Mutations in a minibinder designed against a bacterial oxidoreductase domain

The target is a bacterial protein containing a pyruvate/ketoisovalerate oxidoreductase catalytic domain. The site comprises a strand, a neighbouring helix face and an aromatic-rich loop. Nothing here has been tested at the bench: all structures and effects on binding are computational predictions.

Target sequence: MKQIMFSGIGGQGVILAANILANSAVHNGNYAAQSQAYGSESRGTTTRAEVIIADQFVDFPHVEKADYFLVMAEGGMKKFKDKTDENTVVIYDGSVFEPEENIGSKMINIEATKLSLNNFDRPLFANIIMLGALVEKSKLFDSKILKDIIKEKFQNKALDKNLKAIEIGRNSI

Starting binder, 69 residues: MTKDEVIRAVAAVVKARLNGPLDVAALREVLRGQDFELELAGENVLFQIRYEDDGLTNDVTWYEPEHPR

In silico complex, binder last:
């Protein structure tokens, strides 16, 4: 069983990235559960998503201790540190914030927003860059599985950009 | 019941669906007195639920493998 936590703020596409991961795990032949929490209010509301991937039915769909923690904004680092331990691999966007404390045994900086701006002139693909790095680091499944789900969800120019974003992320870790 | 206890009880009912139809009576009993919404949408979705907690909307989805084992 692998437990993956995602955090960010509204508009960073955290829930979409988690959904692509869960659907990739399902496509790979795994059981999965996805959960998310989000606010309807403006203002500093941290968005979180959780994906549990297993070889059997998922009895509890929330992260208890993350194997991987993907962090796109500072607020989630502090808010969910009790969901981490020394075995957690934290992948964070260092172009957005600098962590105040080390909350896991390994902290990996992927400047995903900066990479998205440099390659696409928009920060929009930072979530998919982060996802590509996560899959490369975690070896949850072959990147072809991830790309197959991207092909199902996107068309035309958006497809090409999201496939490129996956590869940018994979090459950054 | 805590929300975690309710979610575990829902998961137990959803797990039984792997071997038969969803036991709607059992699900209604587990969710009695709880503020939940039920959704069934998408491929390989066994069950989906939405609830409000601490001012946040929470969604939970259980999936089965695309190629069940």
């Amino acid at each position: 069983m692998k437990q993956i936590m995602f955090s960010g703020i509204g508009g960073q596409g955290v829930i979409l990235a988690a959904n692509i991961l869960a659907n990739s795990a399902v496509h790979n032949g795994n059981y999965a559960a996805q959960s998310q929490a989000y606010g309807s209010e403006s203002r500093g509301t941290t968005t979180r998503a959780e994906v549990i991937i297993a070889d059997q039915f998922v009895d509890f769909p929330h992260v208890e201790k993350a194997d991987y923690f993907l962090v796109m904004a500072e607020g989630g680092m502090k808010k969910f540190k009790d969901k981490t331990d020394e075995n957690t691999v934290v992948i964070y966007d260092g172009s957005v914030f600098e962590p105040e404390e080390n909350i896991g045994s390994k902290m990996i900086n992927i400047e995903a927003t900066k990479l998205s701006l440099n390659n696409f002139d928009r920060p929009l693909f930072a979530n998919i860059i982060m996802l590509g790095a996560l899959v490369e680091k975690s070896k949850l499944f072959d990147s072809k599985i991830l790309k197959d789900i991207i092909k199902e969800k996107f068309q035309n120019k958006a497809l090409d950009k999201n496939l490129k974003a996956i590869e940018i992320g994979r090459n950054s870790i | 019941m805590t929300k975690d206890e309710v979610i575990r009880a829902v998961a137990a009912v959803v797990k039984a669906r792997l071997n038969g139809p969803l036991d709607v009576a059992a699900l209604r009993e587990v969710l009695r007195g709880q503020d939940f919404e039920l959704e069934l949408a998408g491929e390989n979705v066994l069950f989906q639920i939405r609830y409000e907690d601490d001012g946040l909307t929470n969604d939970v989805t259980w999936y089965e493998p695309e190629h069940p084992r």

The binder's third strand pairs with the target's strand from Ala32 to Tyr38, while its first helix lies over the target's Phe57, Phe60 and Pro61. Each mutant is made from, and compared with, the best design so far, called the reference; initially this is the starting binder. Mutations always refer to the binder.

D59E/E66A changes two acidic residues. Binder Asp59 hydrogen bonds to target Gln36 and Tyr38, while Glu66 rests on target Val26 and His27 and hydrogen bonds to both. The predicted effect is neutral, and the reference stands. Glu59 reproduces the aspartate's contacts. Ala66 loses His27 but keeps the backbone hydrogen bond to Val26, suggesting that the glutamate side chain is dispensable.

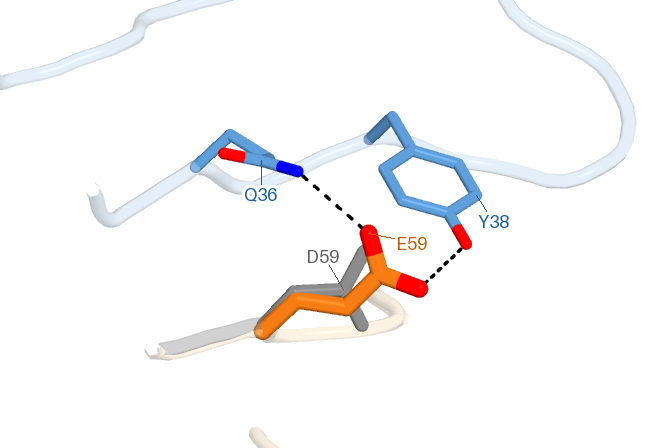
D59E beside target Gln36 and Tyr38, with the old side chain gray, the new one orange and target residues blue. These views use one predicted model apiece and draw its polar contacts as dashes; a bond that most other predictions lack is treated as absent in the text.

N44W/R69E replaces a loop asparagine touching target Val26 and the terminal arginine, which hydrogen bonds to the backbone of target Gly29. This pair has a negative predicted effect. Trp44 spreads over target Asn23, Val26 and Ile149, but Glu69 makes no lasting contact. The added surface may not repay the lost bond, or the bulky ring may itself fit poorly.

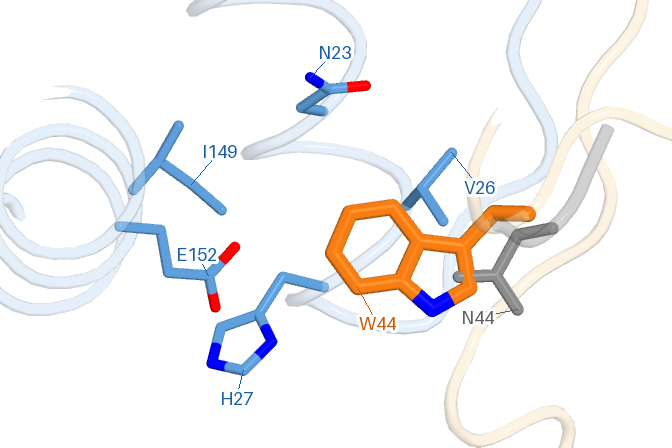
N44W with target Asn23, Val26, His27, Ile149 and Glu152.

K15P/Y51L alters a first-helix lysine that lies against target Phe57 and forms a salt bridge with target Asp59, and a second-strand tyrosine that grazes target His62. The predicted effect is strongly negative. Neither new residue holds on to the target, and the salt bridge from binder Arg8 to target Glu64 also disappears. Proline cannot donate a backbone hydrogen bond and may distort the helix.

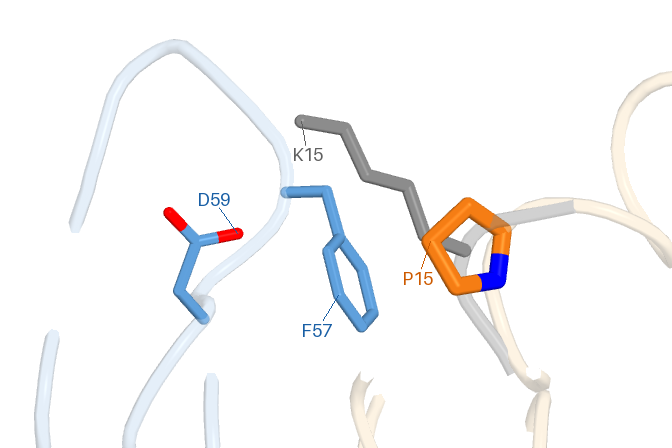
K15P with target Phe57 and Asp59.

E52R/D59E reverses a second-strand charge that has no stable target contact, and again lengthens the aspartate facing target Gln36 and Tyr38. The prediction is essentially unchanged, so neither mutation is kept. Arg52 stays clear of the target and Glu59 preserves the existing bonds, consistent with an undisturbed interface.

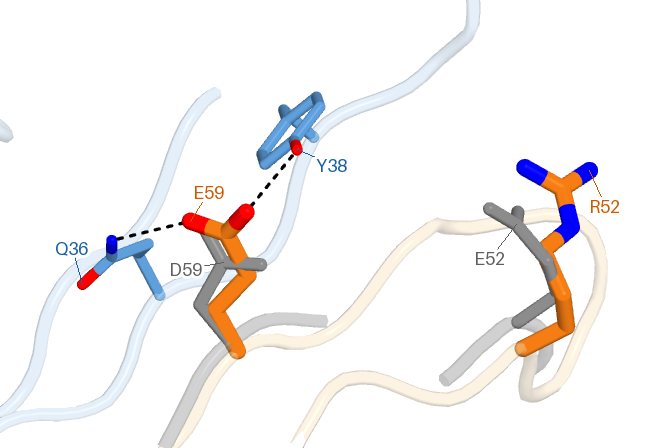
D59E and E52R, shown with target Gln36 and Tyr38.

D59E/E64R combines the same mutation with a charge reversal at binder Glu64, a loop residue that only brushes target Val26, Asn30 and Tyr31. Here the predicted effect is positive, and this mutant becomes the reference. Contacts at both positions are as before, but binder Phe47, Val60 and Trp62 now reach target Phe57, Ser35 and Ala33, respectively. Since both earlier mutants containing D59E are neutral, Arg64 may be responsible, perhaps by making an acidic binder less negative near an acidic target loop. It is not tested alone, however.

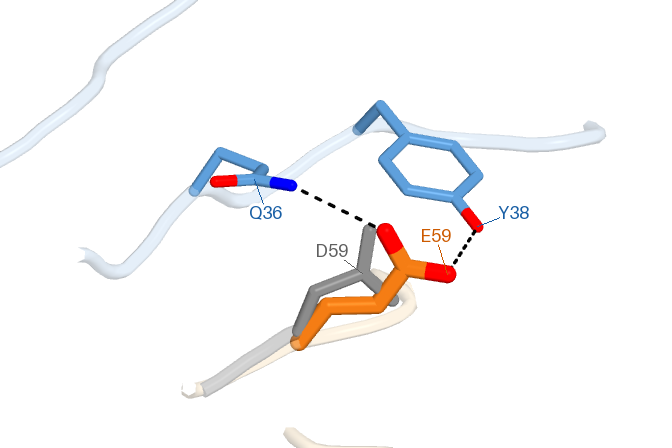
D59E with target Gln36 and Tyr38.

I7K/A11L changes neighbouring turns of the first helix, where Ile7 sits on target Phe60 and Pro61 and Ala11 on target Phe57. A large negative effect is predicted. Lys7 trades its nonpolar contacts for a hydrogen bond to target His62, Leu11 touches target Phe57 and Asp59, and the binder's Arg8 salt bridge breaks. A charge in a hydrophobic patch and extra bulk beneath the helix are both plausible causes.

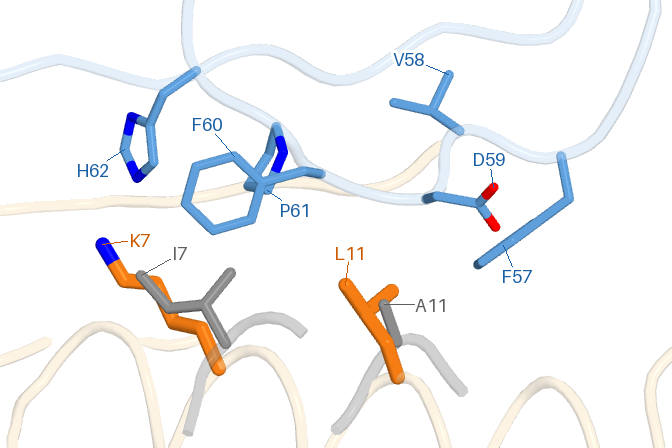
A11L and I7K against the target segment from Phe57 to His62.

R8K/K15Y replaces two basic residues of that helix. Arg8 covers target Phe60 and pairs with target Glu64; Lys15 covers target Phe57 and pairs with target Asp59. The predicted effect is markedly negative. Both replacements still touch their phenylalanines, but both salt bridges are gone. Tyrosine is uncharged, and lysine, although positive, probably lacks the reach or hydrogen-bonding geometry of arginine.

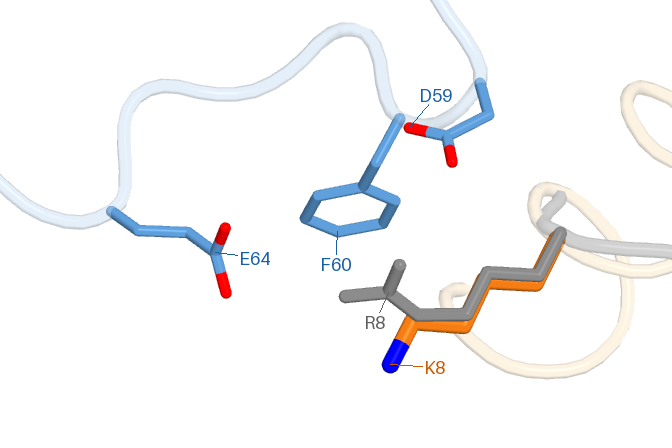
R8K with target Asp59, Phe60 and Glu64.

A11I/L18M modifies two residues resting on target Phe57, one in the first helix and one just beyond it. For this mutant the predicted effect is strongly negative. Both keep that contact and Ile11 adds target Asp59, yet binder Lys15 leaves Phe57 and Arg8 loses its salt bridge. As with leucine, a larger residue at position 11 may push the helix out of place.

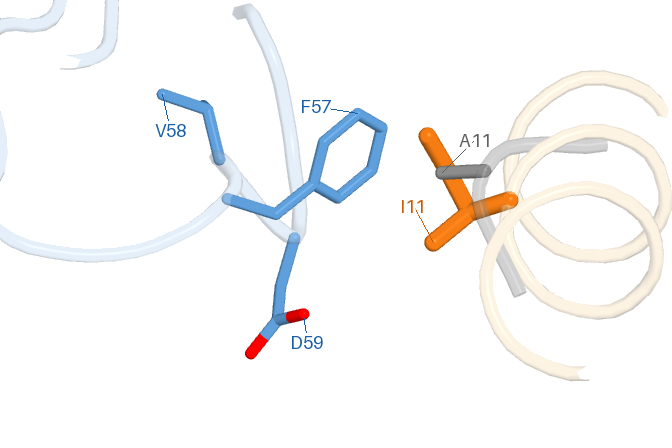
A11I with target Phe57, Val58 and Asp59.

R8P/L18Y exchanges the arginine that engages target Phe60 and Glu64 and the leucine on target Phe57. The result is a large negative predicted effect. Tyr18 reaches target Tyr31 as well as Phe57, but Pro8 has no lasting partner, and binder Asp4, Leu46 and Phe47 lose their contacts with the target's phenylalanines. Such widespread loosening would fit a helix disrupted by proline.

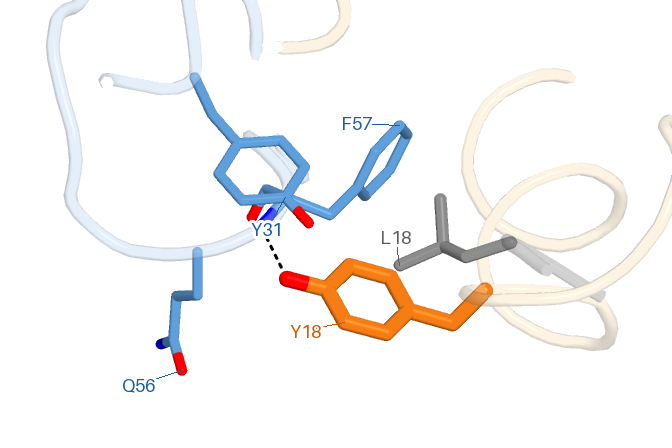
L18Y with target Tyr31, Gln56 and Phe57.

E59Q/T61K lies in the pairing strand, where Glu59 hydrogen bonds to target Gln36 and Tyr38 and Thr61 makes a backbone bond to target Gln34. The predicted effect is negative. The backbone pairing survives, but Gln59 no longer contacts Tyr38. A carboxylate is probably the better acceptor for the tyrosine hydroxyl, though removing a strand-favoring threonine may also contribute.

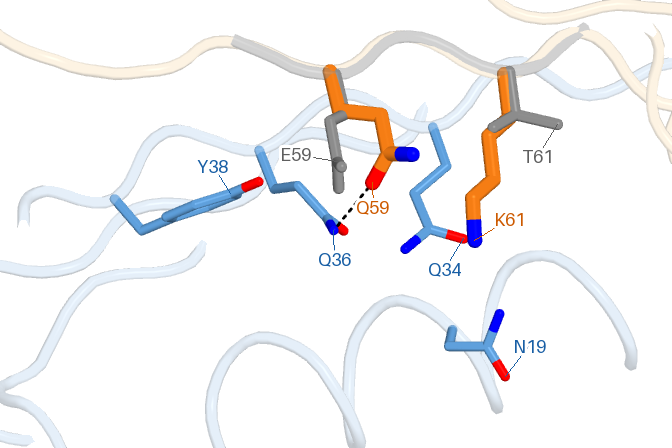
E59Q and T61K with target Asn19, Gln34, Gln36 and Tyr38.

R8V/L46V shortens the arginine on target Phe60 and Glu64, along with a second-strand leucine that touches target Phe57. Together they have a strongly negative predicted effect. Val8 still meets Phe60 but cannot form a salt bridge, and both Val46 and the neighbouring binder Phe47 lose Phe57. The design thus appears to give up both charge pairing and nonpolar enclosure.

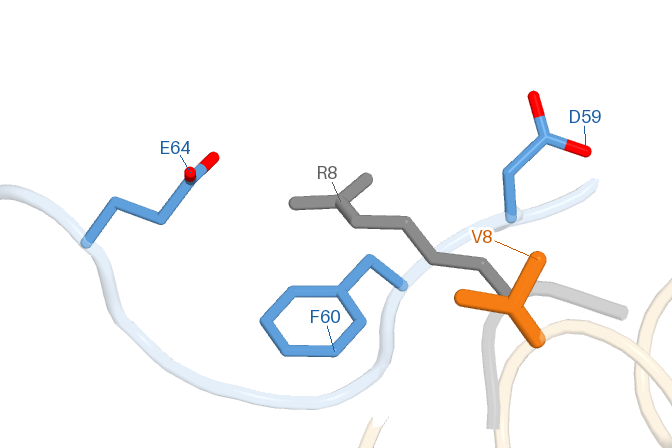
R8V with target Asp59, Phe60 and Glu64.

V14W/R64F places aromatic rings at Val14, which touches target Phe57, and Arg64, which skims target Val26, Asn30 and Tyr31. The effect is predicted to be negative. Both rings contact Phe57, and Phe64 also lies against Tyr31. Meanwhile binder Leu18 leaves Phe57, Asn44 leaves Val26 and the Arg8 salt bridge is lost, so the rings may displace existing contacts more than supplement them.

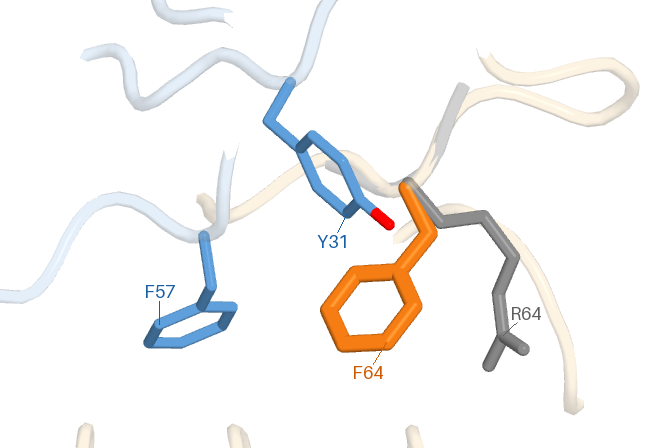
R64F with target Tyr31 and Phe57.

D54E/E59K lengthens a loop aspartate with no persistent target contact and reverses the charge facing target Gln36 and Tyr38. A negative effect is predicted. Glu54 remains unengaged, while Lys59 keeps the backbone pairing but loses the side-chain bond to Gln36 and all contact with Tyr38. Together with the glutamine mutant, this suggests that position 59 prefers an acid.

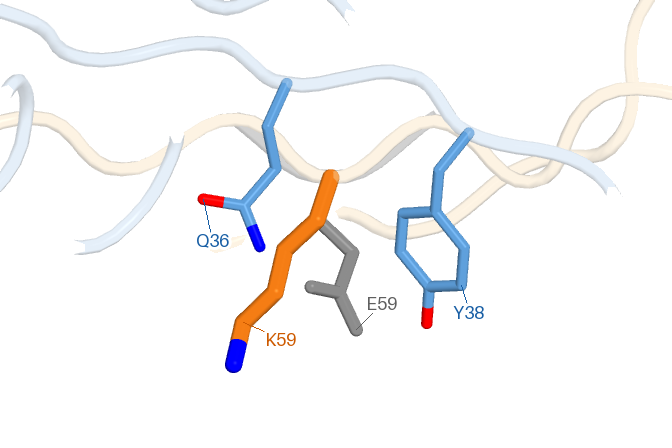
E59K with target Gln36 and Tyr38.

D54E/T57I pairs the same loop mutation with one at Thr57, which rests on target Tyr38 and bonds to its backbone. The predicted effect comes out negative. Ile57 retains both interactions and Glu54 adds none, so the contacts do not explain the result. D54E is shared with the preceding mutant and could contribute to both outcomes.

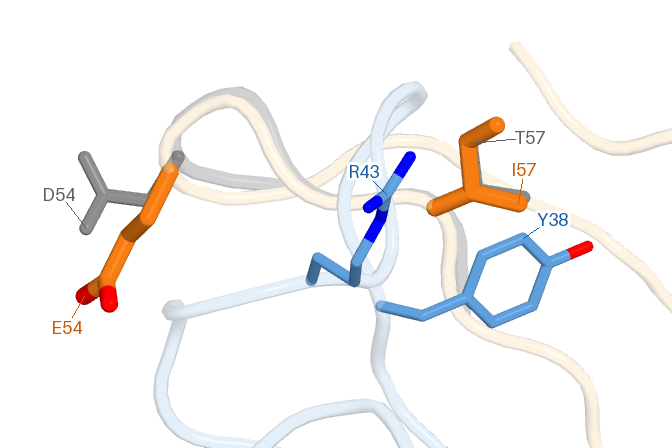
T57I and D54E, shown with target Tyr38 and Arg43.

R8I/R64L makes two arginines hydrophobic: one engaging target Phe60 and Glu64, the other lightly touching target Val26, Asn30 and Tyr31. Their combined predicted effect is negative. Ile8 keeps Phe60 without the salt bridge. Leu64 settles on target Tyr31 and Phe57, and, as with Phe64, binder Leu18 and Asn44 lose their contacts. A nonpolar residue at position 64 may compete with Leu18 for the same surface.

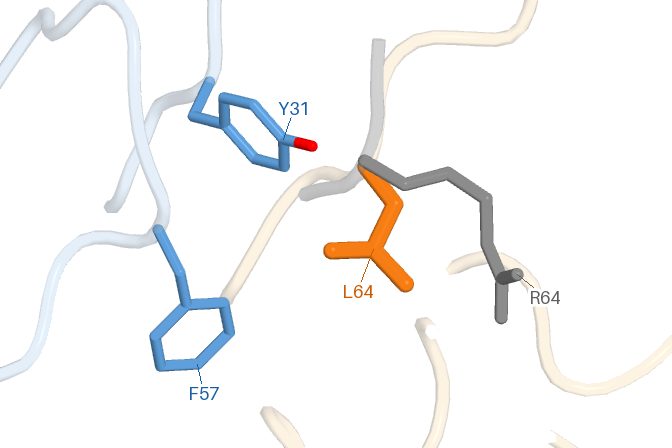
R64L with target Tyr31 and Phe57.

L27I/E66A changes a second-helix leucine with no stable target contact and the glutamate on target Val26 and His27. The predicted effect is positive, and both mutations pass into the new reference. Ile27 stays off the target. Ala66 keeps the backbone bond to Val26 and touches both residues, although the hydrogen bond to His27 is gone. The contacts offer no clear explanation. E66A appeared earlier in a neutral mutant, so altered packing within the binder or dependence on the other mutations is possible.

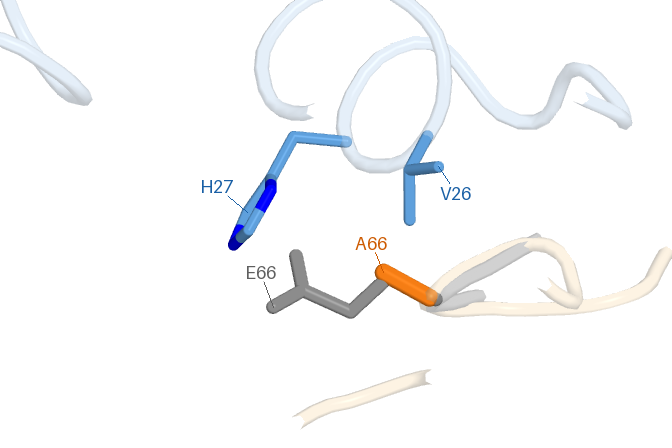
E66A with target Val26 and His27.

L56Q/A66Y replaces a third-strand leucine lying on target Ala37 and Tyr38, and the alanine on target Val26 and His27. The predicted effect is negligible, leaving the reference in place. Gln56 keeps the leucine's contacts and adds a hydrogen bond to target Arg48. Tyr66 touches Val26 and His27 but loses the backbone bond, and binder Ala11 and Leu46 slip off target Phe57. Gains and losses may cancel.

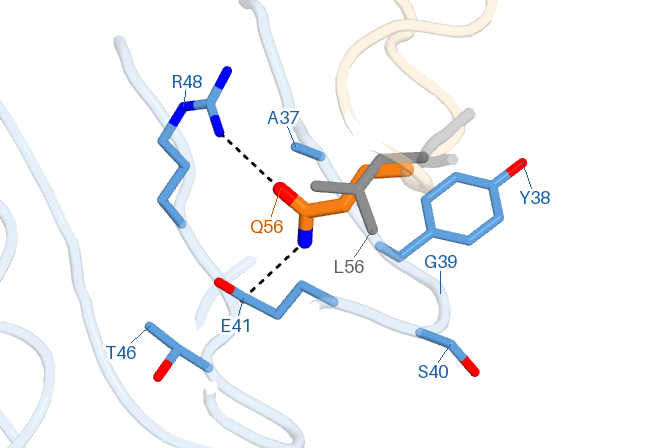
L56Q with target Ala37, Tyr38 and Arg48 among the surrounding residues.

The best design overall is L27I/D59E/E64R/E66A. Its predicted effect relative to the starting binder is positive, and its interface is modelled with confidence.

Final sequence: MTKDEVIRAVAAVVKARLNGPLDVAAIREVLRGQDFELELAGENVLFQIRYEDDGLTNEVTWYRPAHPR

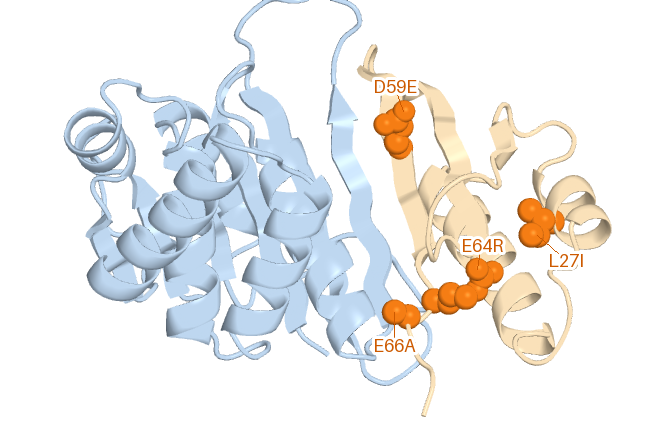
The final complex, with the target pale blue, the binder pale orange and side chains that differ from the start as orange spheres.

The predictions favor a binder that extends the target's sheet while covering its aromatic loop. Binder positions 57, 59, 61 and 63 supply the backbone pairing. Position 59 is best acidic, to engage target Gln36 and Tyr38. Trp62, resting on target Phe57 and Pro61, and Tyr63, hydrogen bonding to target Asn19 and Gln34, appear central, although neither is varied here.

Over the loop, the favored arrangement is hydrophobic Ile7 on target Phe60 and Pro61, with a small Ala11 and the modest aliphatic side chains of Val14, Leu18 and Leu46 around target Phe57. Binder Arg8 and Lys15 each combine contact with a phenylalanine and a salt bridge, to target Glu64 and Asp59 respectively. Every mutant replacing either has a negative predicted effect, even with lysine at position 8. At the edge, arginine is favored at binder position 64, and alanine suffices at 66.

Because all mutations come in pairs, these assignments remain inferences. With that limit, the predictions argue against proline in the first helix, a charge at position 7, extra bulk at 11 or 14, shortening Leu46, and removing the acid at 59 or either salt bridge. Larger side chains that merely touch more of the target bring no predicted gain in these mutants.